Scientist: The target is the YcgL domain-containing protein PC1_1941 from Pectobacterium carotovorum subsp. carotovorum.

Target sequence: MFCVIYRSAKRDQTYLYVEKKDDFSRVPEELMKSFGTPQLAMVLPLDERKKLANADIEKVKLALQEQGFYLQVPPPVENLLNTPV

Starting minibinder, 71 residues: SMSMDDFMDRIARIQQESLSRGPDADLMRSRLNRFLEEAPLSDEQRAMAEIMRDNPEEVFREMEEMRRQNQ

Here is the predicted structure of the unmutated complex.
């Protein structure tokens, strides 16, 4: 399978993963509205025959198979507001 | 660790450079190995770069197909 990753024009460090280029048919319409115009960021081959060593990437693979997209958001706002240690 | 925005920009540059004189899998692997060695990557970012390094032919094939469709 393949993973095509799009950057959000509206939200920093927010990425939308789909199985095929320009195929957002399985992405909720309200999500697409909040995400903004998708900007192609990268493509990532995900071989179904290979087990991936990283658990986060395995979650992406599973989400693409089960619901057709994966939304990556930055950590919670408190962690992103440059909160002191 | 590197921001995801910075990571994606660096990946895009490596991919573009690896295609500039035609698909060059050795160049892609070399640039990604150097990136993996030198950059402060998160576990997720490292895994993505390793997948691309290990599968350059599939990356090139998809990028070529996308270029045809981006018109």
């Amino acid at each position: 399978m393949f993973c095509v990753i799009y950057r959000s024009a509206k939200r920093d460090q927010t990425y939308l993963y789909v199985e095929k280029k320009d195929d957002f048919s399985r992405v909720p319409e309200e999500l697409m509205k909040s995400f903004g115009t998708p900007q192609l960021a990268m493509v990532l081959p995900l071989d179904e025959r290979k087990k991936l060593a990283n658990a986060d990437i395995e979650k992406v693979k599973l989400a693409l198979q089960e619901q057709g997209f994966y939304l990556q958001v930055p950590p919670p706002v408190e962690n992103l507001l440059n909160t002191p240690v | 660790s590197m921001s995801m925005d910075d990571f994606m920009d660096r990946i895009a540059r490596i991919q573009q450079e690896s295609l500039s004189r035609g698909p060059d899998a050795d160049l892609m692997r070399s640039r990604l190995n150097r990136f993996l060695e030198e950059a402060p990557l998160s576990d997720e970012q490292r895994a993505m770069a390793e997948i691309m390094r290990d599968n350059p032919e599939e990356v090139f094939r998809e990028m070529e197909e996308m270029r045809r469709q981006n018109q």

How does this design sit?

Colleague: Every structure and binding effect here is computed rather than measured. The binder's helix 1 lies against the target's Arg7, Tyr15 and Met42. Helix 3 covers target Leu44 and Ile57 and reaches Asp56, while helix 4 meets target Phe2, Lys21, Val43 and Pro45.

Scientist: What happens with the binder swaps Met4→Glu and Asp5→Glu in helix 1?

Colleague: The modelled interface deteriorates, so the start remains the current lead. Position 4 trades packing against target Tyr15 for a hydrogen bond to Asn54. Position 5 loses its hydrogen bonds to target Arg7 and Tyr15 and forms one with Gln13. The binder shifts, and its Asp9 loses a salt bridge to target Arg7. The pair probably unseats helix 1, though neither swap can be blamed alone.

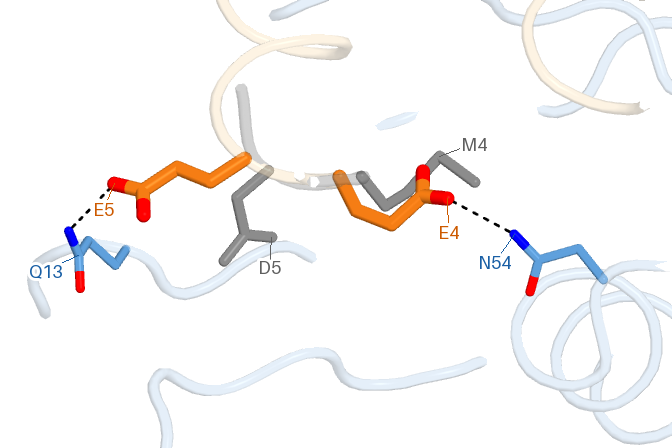
Met4→Glu and Asp5→Glu near target Gln13 and Asn54, with the old binder laid onto the new pose, old side chains gray, new ones orange and target residues blue. Throughout, dashed lines are the polar contacts of just the one model drawn; the description keeps to bonds found in a majority of the models.

Scientist: And Glu44→Phe in helix 3, with Glu62→Ile in helix 4?

Colleague: Predicted affinity increases, and both swaps enter the current lead. Glu44 sat near the target's Asp56, another negative charge. Phe44 removes that pairing and rests against target Tyr17, Asp56, Ile57, Val60 and Gln72. Ile62 meets target Phe2 and Val43 as the glutamate did, but plausibly suits those nonpolar partners better. This step cannot divide the credit.

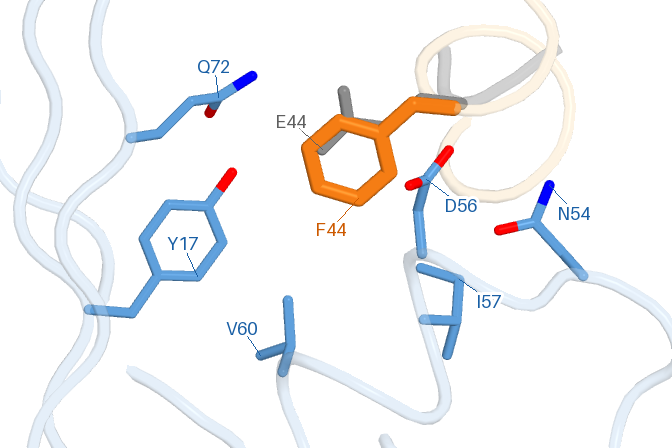
Glu44→Phe among target Tyr17, Asn54, Asp56, Ile57, Val60 and Gln72.

Scientist: What does Met52→Val do in helix 3?

Colleague: Predicted affinity is about the same, so methionine stays. It lay against target Met42, whereas the shorter valine only grazes Met42, Val43 and Leu44. Binder Asp5 gains a salt bridge to target Arg7, and binder Gln15 a hydrogen bond to the target's Val43 backbone, without a net benefit.

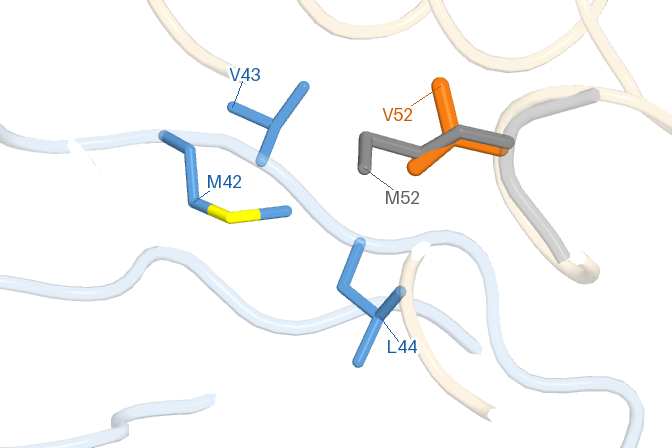
Met52→Val beside target Met42, Val43 and Leu44.

Scientist: How about Glu58→Ile in helix 4?

Colleague: The modelled interface holds steady, and the swap is not kept. Both side chains lean on target Pro45, which suggests that this contact needs no particular charge.

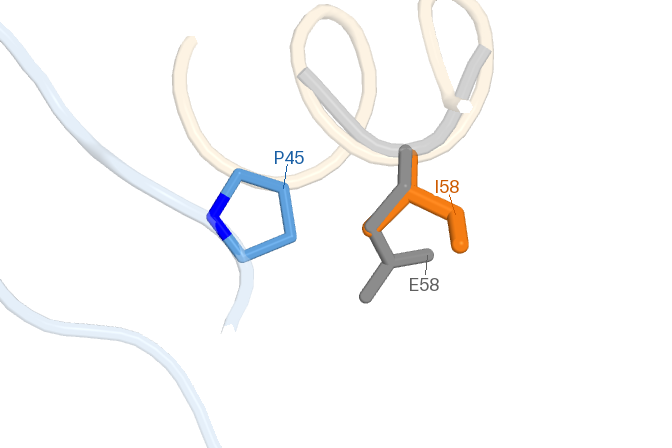
Glu58→Ile beside target Pro45.

Scientist: What follows from Ala47→Tyr in helix 3 and Gln69→Lys in helix 4?

Colleague: This is expected to be a far weaker binder, and both swaps are dropped. Ala47 fits against target Asn54 and Ile57, and tyrosine also reaches Leu52. Position 69 only brushes target Lys21 either way. The large ring may crowd the interface, or the new lysine may be unfavorable near Lys21, but the contacts do not explain so large a loss.

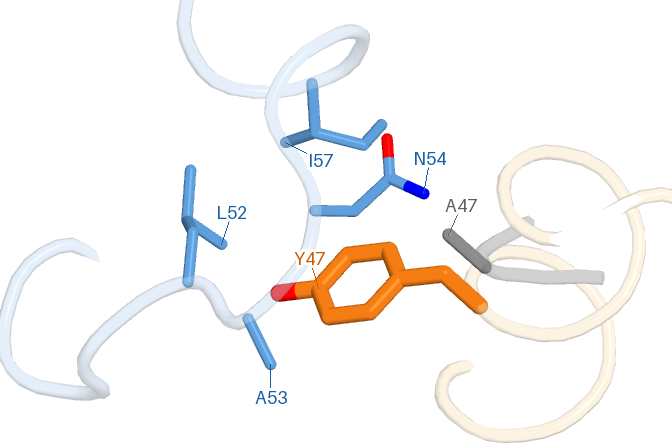
Ala47→Tyr with target Leu52, Ala53, Asn54 and Ile57.

Scientist: And Met4→Ile in helix 1?

Colleague: By the model, it is about as likely to bind, so Met4 stays. Isoleucine still lies against target Tyr15, but lacks methionine's contact with Gln72 and its backbone hydrogen bond to Gln13. Either nonpolar side chain seems adequate beside the tyrosine ring.

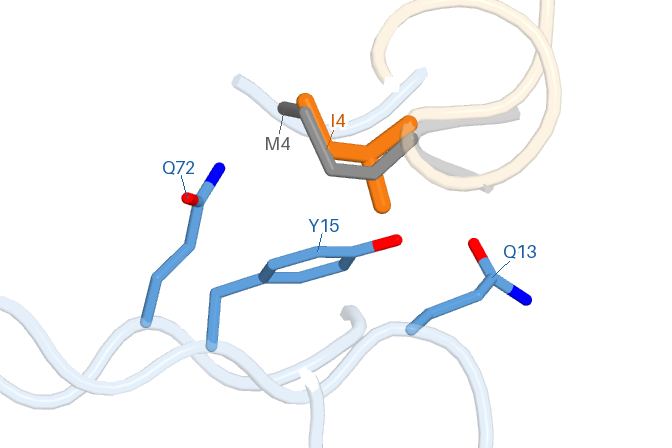
Met4→Ile near target Gln13, Tyr15 and Gln72.

Scientist: What about Met66→Gln in helix 4?

Colleague: Predicted affinity hardly moves, and the current lead stands. Methionine touches target Val4, Lys21, Leu40 and Val43, while glutamine touches Phe2 and Lys21. Giving up that nonpolar packing apparently costs little, so a residue with many neighbors is not necessarily essential.

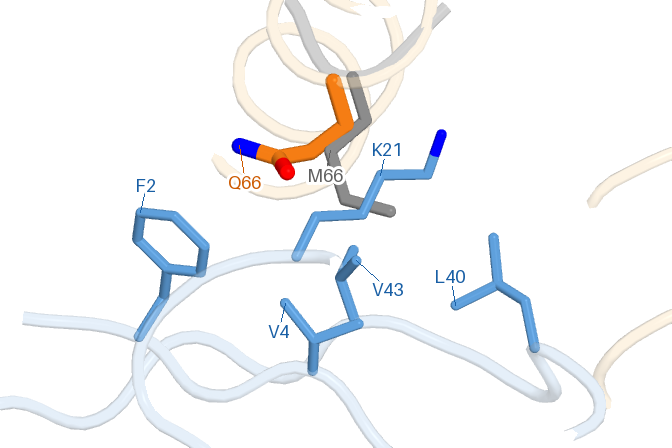
Met66→Gln among target Phe2, Val4, Lys21, Leu40 and Val43.

Scientist: How does Ile11→Met in helix 1 fare?

Colleague: The modelled interface improves, and Met11 joins the current lead. Both residues meet target Met42, but the longer, more flexible methionine may fit it more comfortably. Binder Gln15 also gains its hydrogen bond to the target's Val43 backbone. That bond appears with Met52→Val too, without a gain, so it is unlikely to be the whole explanation.

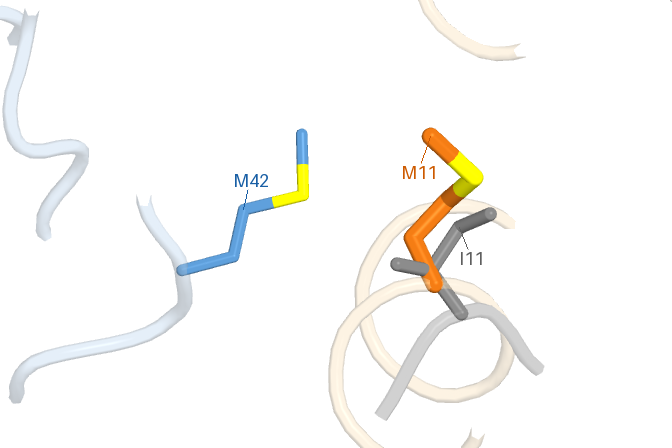
Ile11→Met beside target Met42.

Scientist: And Met52→Ile in helix 3?

Colleague: Expected binding is much the same, and the swap is left out. Isoleucine settles against target Leu44, where methionine only skimmed Met42 and Leu44. Meanwhile, binder Phe44 loses touch with target Gln72, and binder Ile51 with target Leu52, so these changes may cancel.

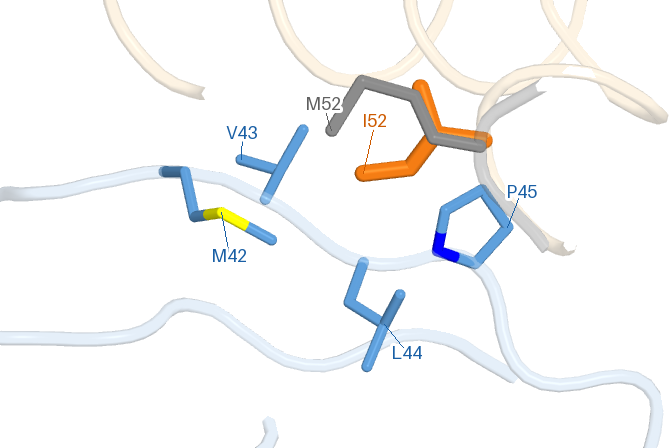
Met52→Ile near target Met42, Val43, Leu44 and Pro45.

Scientist: What does Phe60→Leu do in helix 4?

Colleague: It leaves predicted affinity essentially unchanged, so Phe60 remains. Neither residue makes lasting contact with the target, which probably explains why a smaller nonpolar side chain is tolerated.

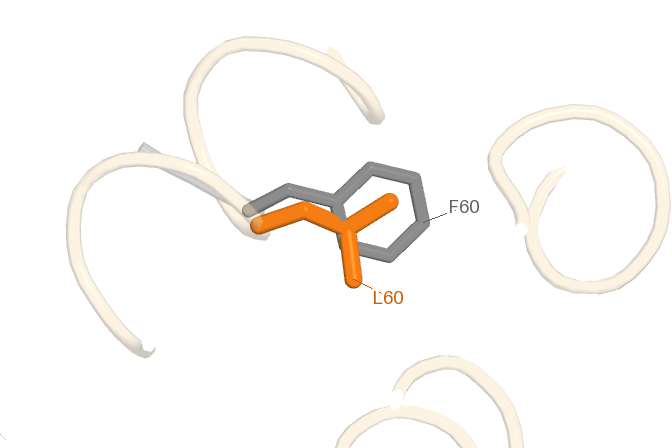
Phe60→Leu, with no target residue close enough to be drawn.

Scientist: How about Asp43→His in helix 3?

Colleague: The modelled interface is neither better nor worse, and Asp43 stays. Both residues hydrogen-bond to target Asn54 through the binder's backbone, so the side chain presumably matters little.

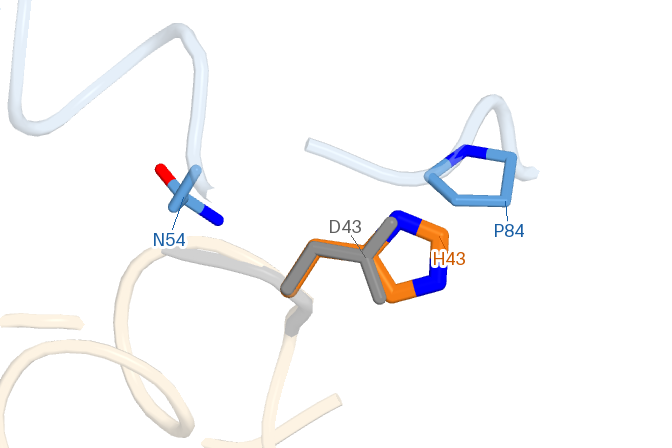
Asp43→His near target Asn54 and Pro84.

Scientist: What happens with Phe44→Glu, restoring the starting residue?

Colleague: Predicted affinity stays about level, and the current lead keeps Phe44. Glutamate again puts a like charge beside target Asp56 and gives up the packing against Ile57, Val60 and Gln72. Binder Met48 regains contact with target Ile57, perhaps compensating. The ring thus looks dispensable here. That hints that Ile62 drives the earlier paired gain, although Met11 is now present and Ile62 is never tested alone.

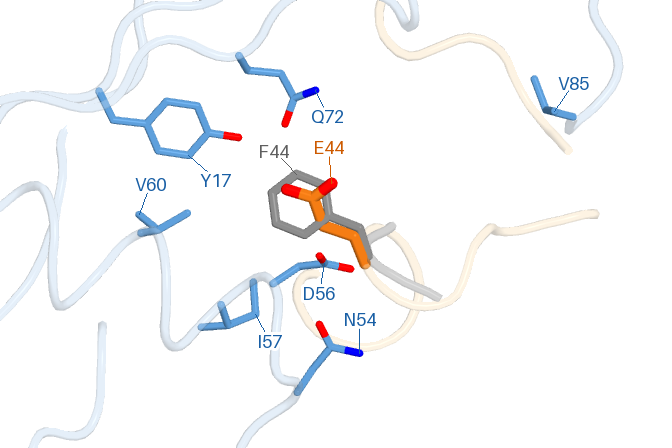
Phe44→Glu among target Tyr17, Asn54, Asp56, Ile57, Val60, Gln72 and Val85.

Scientist: And Pro23→Arg in a loop, together with Glu58→Tyr in helix 4?

Colleague: The model finds this about equally likely to bind, so neither is carried forward. Position 23 has no stable target contact before or after, and Tyr58 rests on target Pro45 as glutamate did. Elsewhere, some packing is gained and some backbone hydrogen bonds are lost.

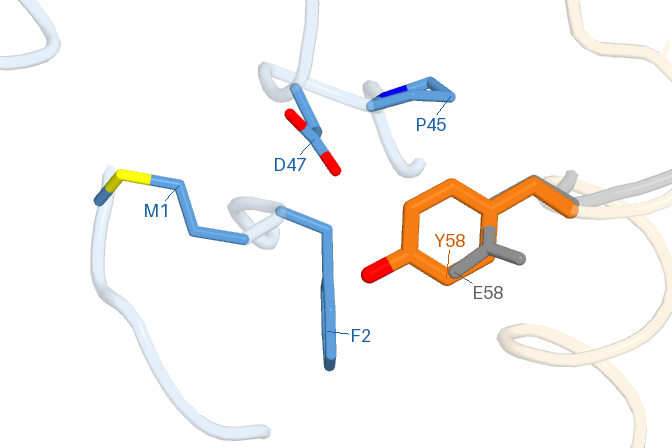
Glu58→Tyr near target Met1, Phe2, Pro45 and Asp47.

Scientist: What does Met52→Val do with Met11 in place?

Colleague: It is expected to be a slightly stronger binder, and it becomes the current lead. Valine lightly touches target Met42, Val43 and Leu44, much as methionine brushed Met42 and Leu44, so the contacts offer no clear cause. The same swap is neutral alongside Ile11. Its effect may depend on the surrounding residues, but so small a difference is weak evidence.

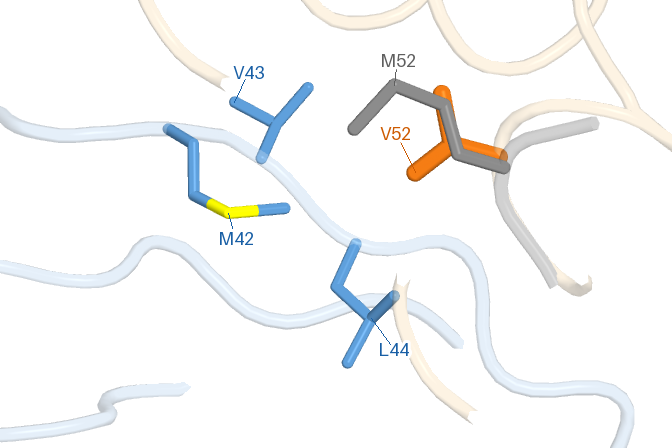
Met52→Val with target Met42, Val43 and Leu44.

Scientist: Which design ranks best overall?

Colleague: The one carrying Ile11→Met, Glu44→Phe, Met52→Val and Glu62→Ile. Its predicted affinity is far higher than the start's, and its interface is modelled with confidence.

Its sequence: SMSMDDFMDRMARIQQESLSRGPDADLMRSRLNRFLEEAPLSDFQRAMAEIVRDNPEEVFRIMEEMRRQNQ

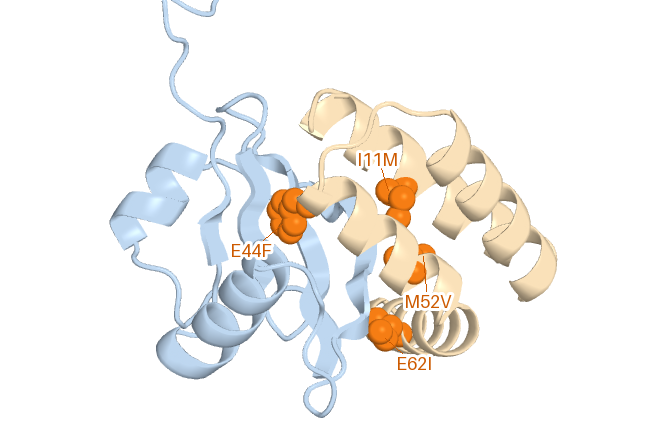
The whole final complex, with the target pale blue, the binder pale orange and side chains that differ from the start as orange spheres.

Scientist: So what does this target want from a binder?

Colleague: The predictions favor nonpolar packing from three helices, bordered by polar contacts. In helix 1, they favor Met11 against target Met42 and a nonpolar residue at position 4 against target Tyr15. Binder Met8 packs alongside, Asp5 hydrogen-bonds to target Gln13 and Tyr15, and binder Asp9 pairs with target Arg7, though none of these three is varied alone.

In helix 3, the favored design has a small Ala47, Met48 and Ile51 over target Leu44, and valine by a slight margin at position 52. Binder Phe44 fits but is not required. In helix 4, nonpolar Ile62 against target Phe2 and Val43 probably helps. Binder positions 23, 43, 58, 60 and 66 tolerate the alternatives tried.

The predictions argue against glutamates together at binder positions 4 and 5, and most strongly against bulky Tyr47 combined with Lys69.